The target is a bacterial DUF86 domain-containing protein.

Target sequence: MSENRLPDYLDHIQQAATDVRSFVEGMAKDDFLADKRTQQAVIMSLIVIGEAATKVMDGYVEFTQAHADVPWRSMRNMRNRMAHGYFDINLDVVWETVQEWLPALLQQLPAVRQDADDEDRNDNCERGISDDC

Starting minibinder: PISFLEFIERLYRRNPLAAMFYLLSYAFTGAAAARGDGEESRRLRERRRRETREMLELIRRLRRQ

Computed backbone of the complex, before any changes:
Amino acid sequence: MSENRLPDYLDHIQQAATDVRSFVEGMAKDDFLADKRTQQAVIMSLIVIGEAATKVMDGYVEFTQAHADVPWRSMRNMRNRMAHGYFDINLDVVWETVQEWLPALLQQLPAVRQDADDEDRNDNCERGISDDC
Amino acid sequence: PISFLEFIERLYRRNPLAAMFYLLSYAFTGAAAARGDGEESRRLRERRRRETREMLELIRRLRRQ
């Protein structure tokens, strides 16, 4: 089993974004603002996204440079701010930004995830670990 | 030096996803400072409400472009 954790962190981001889509599906803004369970579920998913992005930045800096259109730094900064501000969250800002970042991130991630698999295969070939070179 | 609004507009043109996550990070600011009953806390809450209105207007304008 590979020690490369990059695919795991990317899977966490993709799953958390997919979860947010599921949680808010069919909601209008007023529904979201009145639904504390959904608000907390979205916030938890944002924590997962930011934490996983931080791990990618800490351990896989070359990958983040190759995929600079993913906003790694903004995701980490969001997570850092959440540690100090989660009790008085501006839910209007959460809702308004989600309308654009959520579909954009979900559209982007499959290709990013595939590139991590291709890099893992190339690394294994260079070390003589895999036979499918 | 450019204003916050000019910075966000430039960022959005290059990368809308980055701009949205940057703005999202501001959803989590100001909580501890905004909670008290003192004059400073009330002034901070009022500033936060103004900044929220400006931010929401910016987000909606960017999305219409």

All structures and binding effects here are computed, not measured, and may be mistaken.

Q: Trial 1 makes Y26I+I59W. The binder's Tyr26 only grazes the target's Arg81, while Ile59, in helix 3, rests on the target's Glu96 and Thr97. What happens?

A: The variant is a far poorer predicted binder, so the start remains the best design so far. Ile26 has no steady contact, and Trp59 lies against the target's Glu100, which the binder's Tyr12 no longer holds. The indole may be too large for the old site, though losing Tyr26 could also matter.

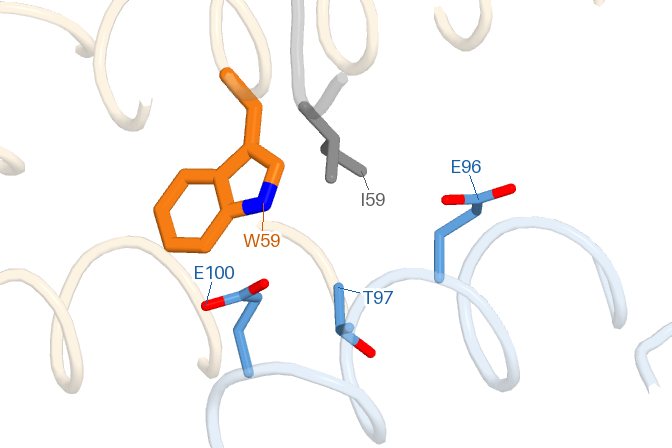
I59W, with the old side chain gray, the new one orange, and target Glu96, Thr97 and Glu100 blue. Dashes in these pictures mark polar contacts in a single prediction; the text follows the consensus of the predictions, so the two can differ.

Q: The binder's loop residue Thr29 touches target Arg81, and its Arg48, in helix 3, makes a salt bridge and a hydrogen bond with target Asp88. How does trial 2, T29R+R48Y, fare?

A: The pair is predicted to be tolerated, but brings no gain and is not kept. Arg29 lies against target Arg81 despite their like charges, and Tyr48 loses Asp88. That salt bridge seems dispensable.

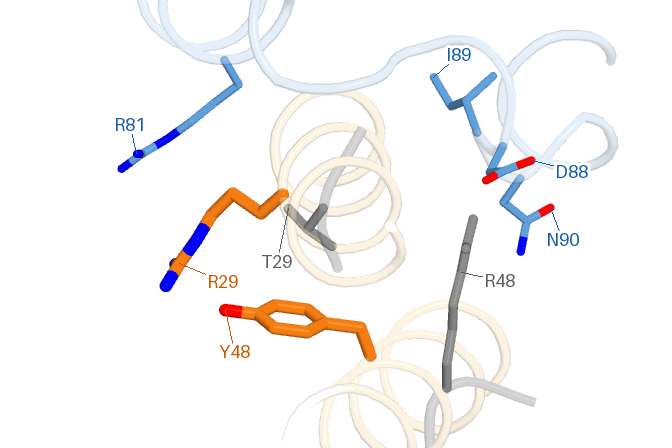
T29R+R48Y with target Arg81, Asp88, Ile89 and Asn90.

Q: Trial 3 puts P16F+S25I into binder helix 2, where Pro16 brushes target Glu100 and Ser25 sits against target Met78. What follows?

A: The design is less likely to bind, by the model. Phe16 reaches target Glu100 and Ala104, and Ile25 meets target Asn77, Met78 and Arg81, but Tyr12 of the binder loses its hydrogen bond. The extra bulk may disturb how the helix sits.

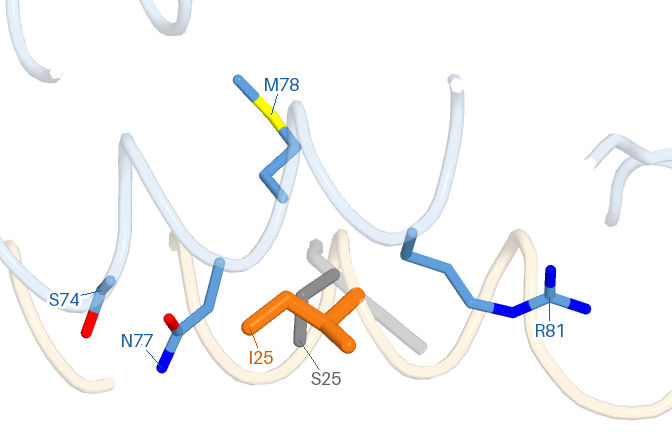
S25I beside target Ser74, Asn77, Met78 and Arg81.

Q: Binder Phe28, just past helix 2, nestles among target Ile43, Met78, Arg81, Met82 and Ile89. Binder Arg63, in helix 3, pairs with target Glu96 and touches Gln99. What does trial 4, F28W+R63A, do?

A: It is inferior by the score. Trp28 keeps most of those target neighbors, trading Met78 for Gly85, while Ala63 touches target Trp101 and cannot form a salt bridge. Either the larger ring or the lost charge could be responsible.

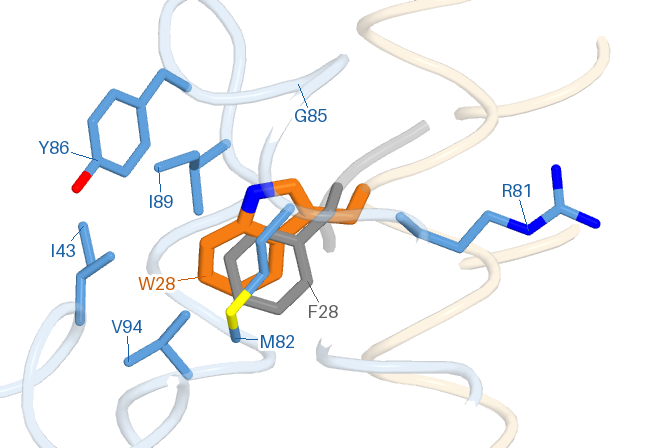
F28W among target Ile43, Arg81, Met82, Gly85 and Ile89.

Q: Trial 5 is L17I+L23I, in binder helix 2. Leu17 contacts target Pro71, Trp101 and Leu105, and Leu23 skims target Val93 and Thr97. What comes of swapping isomers?

A: The swap is predicted to be severely damaging, and the binder cannot be placed with confidence. Isoleucine branches next to the backbone and favors helices less than leucine does, which may matter at either site.

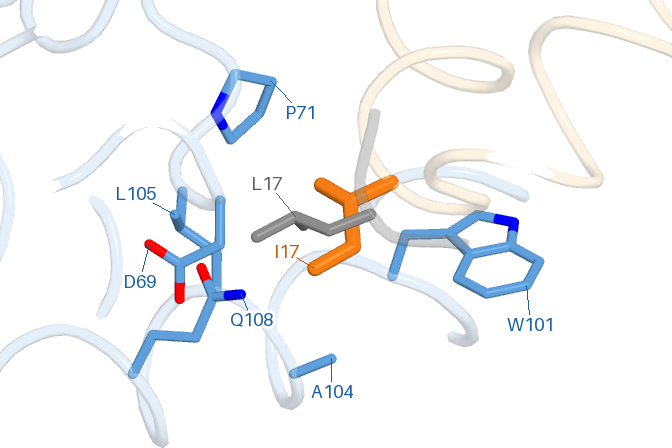
L17I with target Pro71, Trp101, Ala104 and Leu105.

Q: Trial 6, F28I+R48Y, replaces the binder's ring beside target Met78 and Met82, and its arginine paired with target Asp88. How does it compare with the start?

A: It is a poorer predicted binder. The binder shifts, and Ile28 retains target Arg81, Met82 and Ile89 but not Ile43 or Met78. Tyr48 again finds no lasting partner. Since R48Y is tolerated in trial 2, the missing ring is the likelier cause.

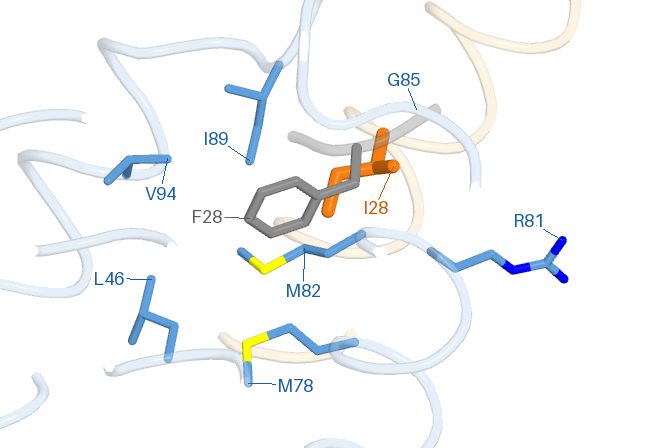
F28I with target Met78, Arg81, Met82 and Ile89.

Q: Binder Tyr22, in helix 2, lightly touches target Ser74, and binder Ala31, in the following loop, rests on target Asp88. What is the effect of trial 7, Y22A+A31S?

A: The pair is predicted to be advantageous and is carried forward in the best design so far. Ala22 still only grazes Ser74, and Ser31 has no steady contact. Elsewhere, binder Asn15 gains a hydrogen bond to the backbone of target Ala68, and binder Tyr12 and Pro16 settle on target Trp101. The benefit may be indirect, but the contacts do not fully explain it: the same Trp101 packing appears in trials 2, 4 and 6.

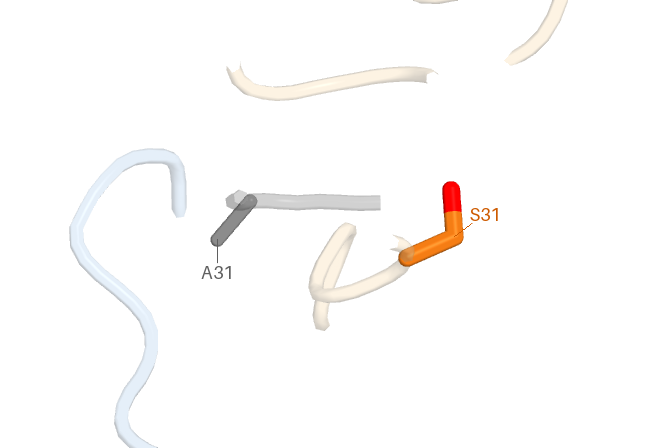
A31S, with the old binder laid onto the new pose and no target residue near enough to draw.

Q: In this new background, binder Phe21 lies against target Pro71, Ser74, Met75 and Met78, and binder Ser25 hydrogen-bonds to the Met78 backbone. What about trial 8, F21Y+S25P?

A: By the model, the variant is much less likely to bind. No reliable pose emerges. Proline probably distorts helix 2, and tyrosine may push a hydroxyl into a largely nonpolar site.

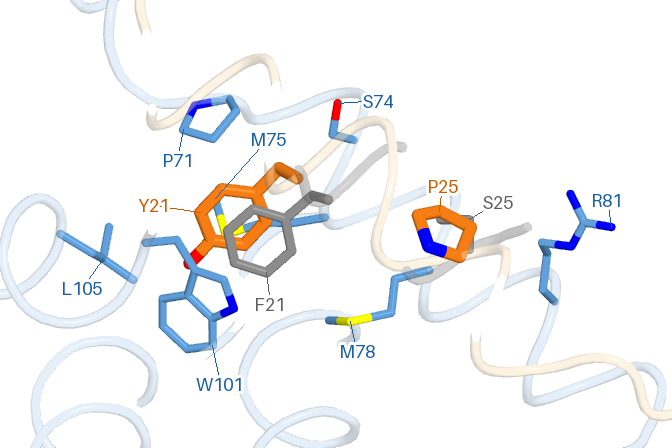
F21Y+S25P with target Pro71, Ser74, Met75 and Met78.

Q: Trial 9 makes L24Y+F28L. Leu24, in binder helix 2, contacts target Met78, Val93, Val94 and Thr97, while Phe28 now contacts target Met82 and Ile89. What results?

A: The design is far inferior by the score, and its placement is uncertain. Tyrosine may not fit the leucine's hydrophobic niche, and Leu28 offers less surface than the ring it replaces.

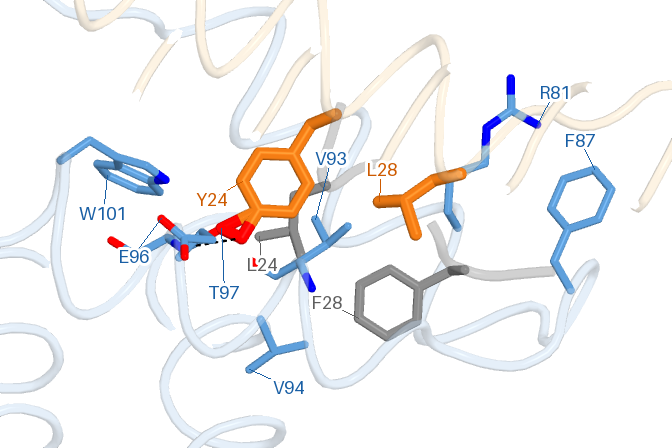
L24Y+F28L near target Arg81, Phe87, Val93, Val94 and Thr97.

Q: The binder's loop residue Asn15 hydrogen-bonds to the target backbone at Ala68 and Asp69. Its Arg63 now forms a salt bridge with target Glu100 and leans on Trp101. How does trial 10, N15K+R63L, turn out?

A: It gives a poorer predicted binder. Lys15 scarcely reaches Ala68, and Leu63 touches Glu100 without complementing its charge. Both mutations remove polar interactions, so either may contribute.

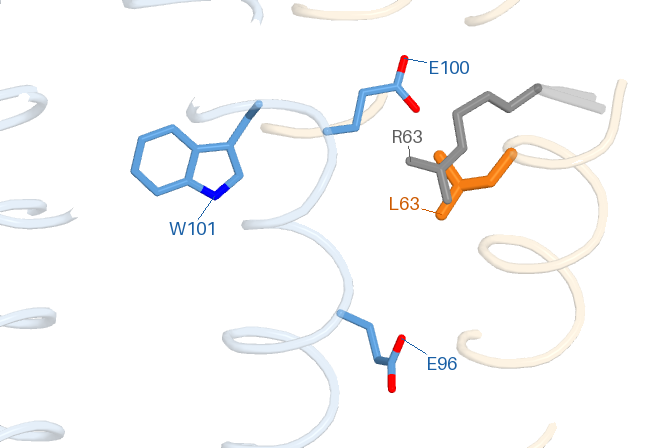
R63L beside target Glu96, Glu100 and Trp101.

Q: Trial 11 is P16W+M20T, early in binder helix 2. Both old residues touch target Trp101, and Met20 also meets target Glu96 and Thr97. What is predicted?

A: The mutations are predicted to be highly damaging. Without a trustworthy pose the reason is conjecture: Trp16 may crowd the target's tryptophan, and short, branched threonine may lack methionine's reach.

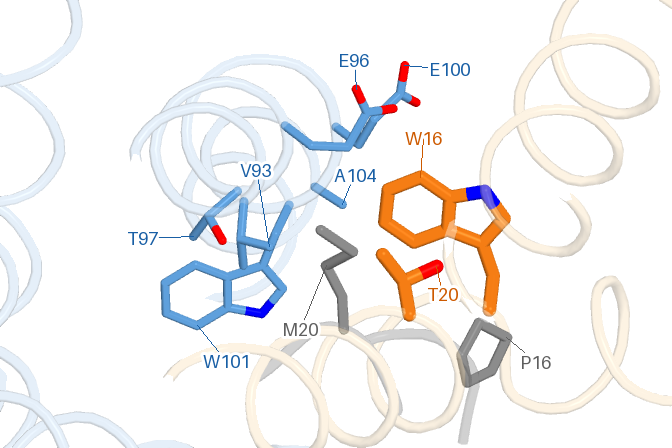
P16W+M20T with target Glu96, Thr97, Glu100 and Trp101.

Q: Trial 12, M20H+F28V, changes the same binder methionine, along with the ring resting on target Met82 and Ile89. Where does it stand?

A: It is inferior by the score. His20 contacts target Thr97, Glu100 and Trp101. Val28 touches target Arg81, Met82 and Gly85 and makes a backbone hydrogen bond to Arg81, but loses Ile89. Every replacement of Phe28 has accompanied a decline, suggesting that its shape suits the site, although none is tested alone.

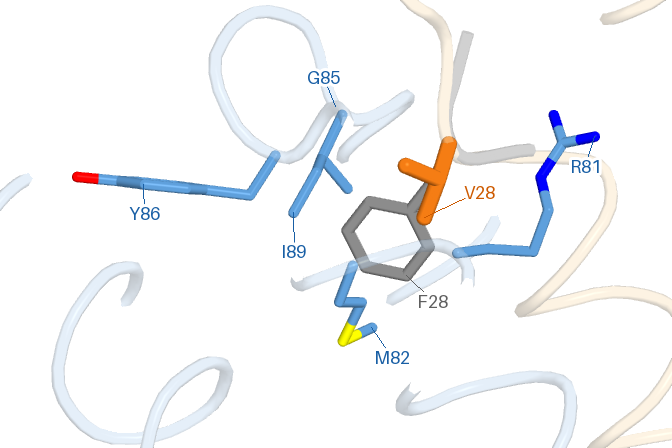
F28V among target Arg81, Met82, Gly85 and Ile89.

Q: Binder Ile8, in helix 1, has no regular target partner, whereas binder Leu17 sits among target Pro71, Trp101, Ala104 and Leu105. What does trial 13, I8F+L17I, bring?

A: The variant is less likely to bind, by the model. Phe8 makes no steady contact either, and Ile17 loses Trp101 and Leu105. Together with trial 5, this suggests that leucine's shape matters, though Phe8 could affect the binder's own fold.

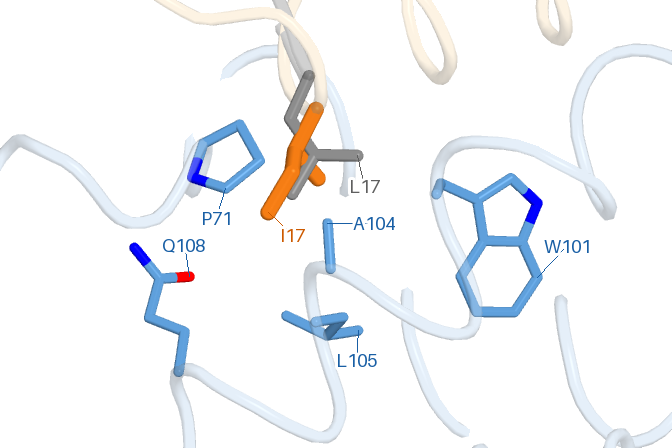
L17I beside target Pro71, Trp101, Ala104 and Leu105.

Q: Trial 14 makes S25G+T29L. Binder Ser25 bonds to the backbone of target Met78, and binder Thr29 now just brushes target Tyr86 and Asp88. How does the design respond?

A: It is about level by the score, and the mutations are not kept. Gly25 hardly meets the target, while Leu29 rests on target Arg81. The serine's hydrogen bond appears nonessential, unless the new leucine contact compensates.

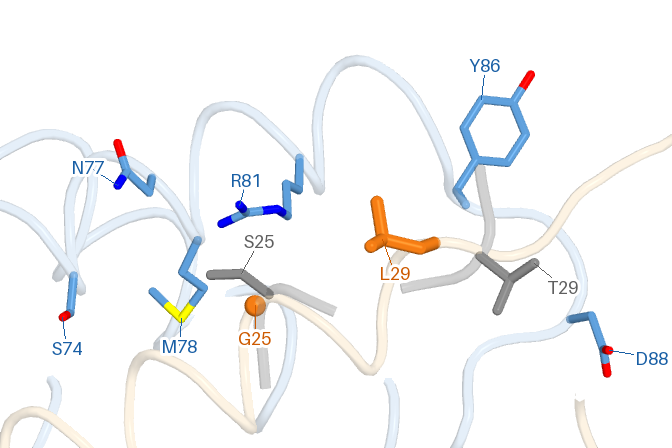
S25G+T29L with target Met78, Arg81, Tyr86 and Asp88.

Q: In binder helix 2, Ala18 makes a backbone hydrogen bond to target Ser74, and Phe21 lies between target Pro71 and Met78. What happens in trial 15, A18V+F21Y?

A: This is a much poorer predicted binder, with no dependable pose. F21Y is shared with trial 8, casting suspicion on the added hydroxyl, but valine could also obstruct the close approach to Ser74.

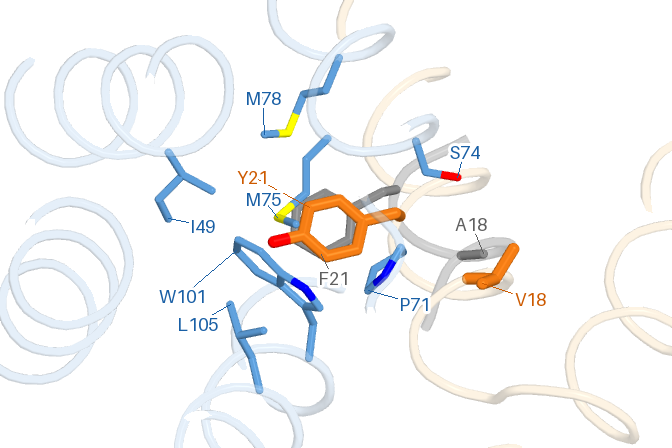
A18V+F21Y with target Pro71, Ser74, Met75 and Met78.

Q: Trial 16 is Y12W+L17W. Tyr12, in binder helix 1, touches target Trp101, as does Leu17 from its site by target Ala104 and Leu105. What do the tryptophans do?

A: They are predicted to be strongly damaging. Trp12 keeps its contact. Trp17 reaches target Leu109 and hydrogen-bonds to Gln108, but leaves Trp101 and Ala104, and the binder's bonds to target Ala68 and Ser74 disappear. The large ring plausibly unseats the start of helix 2.

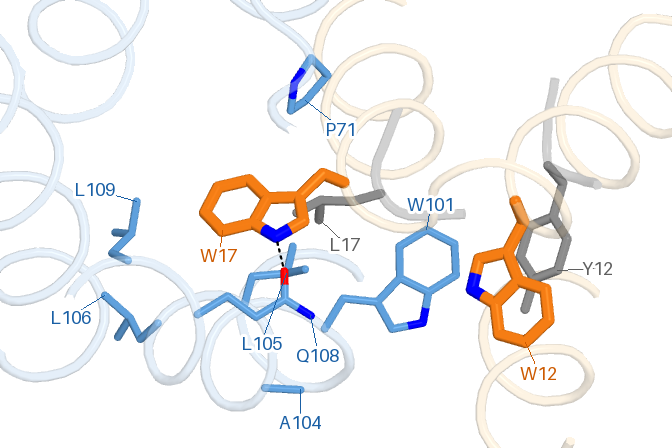
Y12W+L17W with target Pro71, Trp101, Leu105, Gln108 and Leu109.

Q: Trial 17, S25L+T52Q, alters the binder serine bonded to target Met78 and the helix 3 threonine resting on target Asn90. What is the outcome?

A: The design is far less likely to bind, by the model. Gln52 adds a hydrogen bond to Asn90, but Leu25 leaves Met78 for target Asn77 and Arg81. With isoleucine also faring poorly and glycine tolerated, position 25 seems to have little spare room.

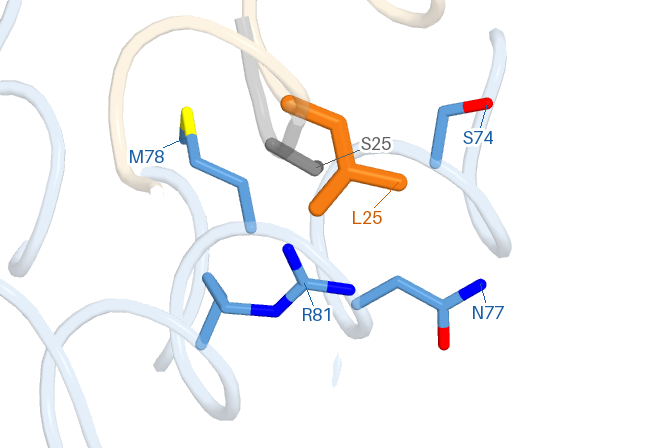
S25L beside target Ser74, Asn77, Met78 and Arg81.

Q: Binder Phe21 faces target Pro71, Ser74, Met75 and Met78, and binder Leu56, in helix 3, touches target Glu96. How does trial 18, F21K+L56Y, compare?

A: By the score it is greatly inferior, and no convincing placement is found. Burying a charged lysine among methionines is a likely cost, though Tyr56 may share the blame.

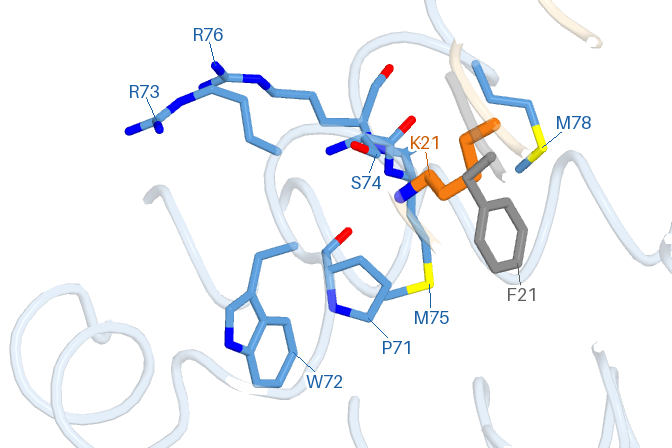
F21K, with the variant laid onto the earlier design's pose, near target Pro71, Ser74, Met75 and Met78.

Q: Trial 19 makes M20Q+R63K. Binder Met20 contacts target Glu96, Thr97 and Trp101, and binder Arg63 pairs with target Glu100 while touching Trp101. What is the result?

A: The variant is a better predicted binder, and both mutations are kept. Gln20 still lies against Thr97 and Trp101 and now hydrogen-bonds to both. Lys63 preserves the salt bridge and the Trp101 contact, and adds a hydrogen bond to the Glu100 backbone. Glutamine may combine methionine's flexible reach with a polar tip, as threonine and histidine cannot, while lysine keeps the charge that alanine and leucine remove. Neither mutation can be credited alone.

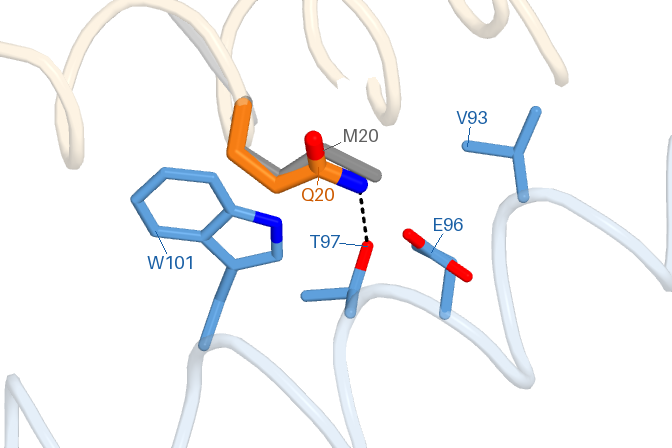
M20Q with target Val93, Glu96, Thr97 and Trp101.

The best design overall, a better predicted binder than the start, carries M20Q+Y22A+A31S+R63K: PISFLEFIERLYRRNPLAAQFALLSYAFTGSAAARGDGEESRRLRERRRRETREMLELIRRLKRQ

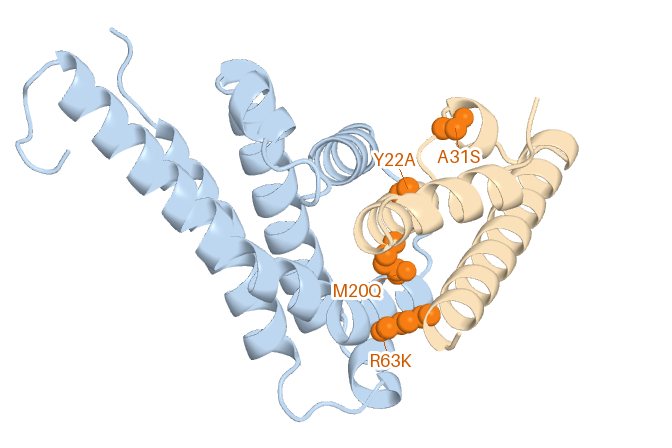
The final complex, with the target pale blue, the binder pale orange, and the side chains that differ from the start as orange spheres.

The predictions favor a binder whose helix 2 and following loop present closely fitted hydrophobic side chains: Leu17 against target Pro71, Trp101 and Leu105; Phe21 against target Met75 and Met78; Leu24 against target Met78, Val93 and Val94; and Phe28 against target Ile43, Met82 and Ile89. Shape seems to count as much as hydrophobicity, since even variants with similar residues here fare worse.

Around this core, they favor polar groups with a partner in reach: Asn15 for the target backbone at Ala68 and Asp69, Gln20 for target Thr97 and Trp101, and a positive charge at binder position 63 for target Glu100. Binder position 25 does best small, Ala22 and Ser31 are favored as a pair, and positions 29 and 48 appear permissive.

They disfavor a hydroxyl or charge at binder position 21, isoleucine or tryptophan at 17, large rings at 16, 24 or 59, bulk or proline at 25, and the tested replacements of Phe28. Because every trial pairs two mutations, each of these single-position preferences remains an inference.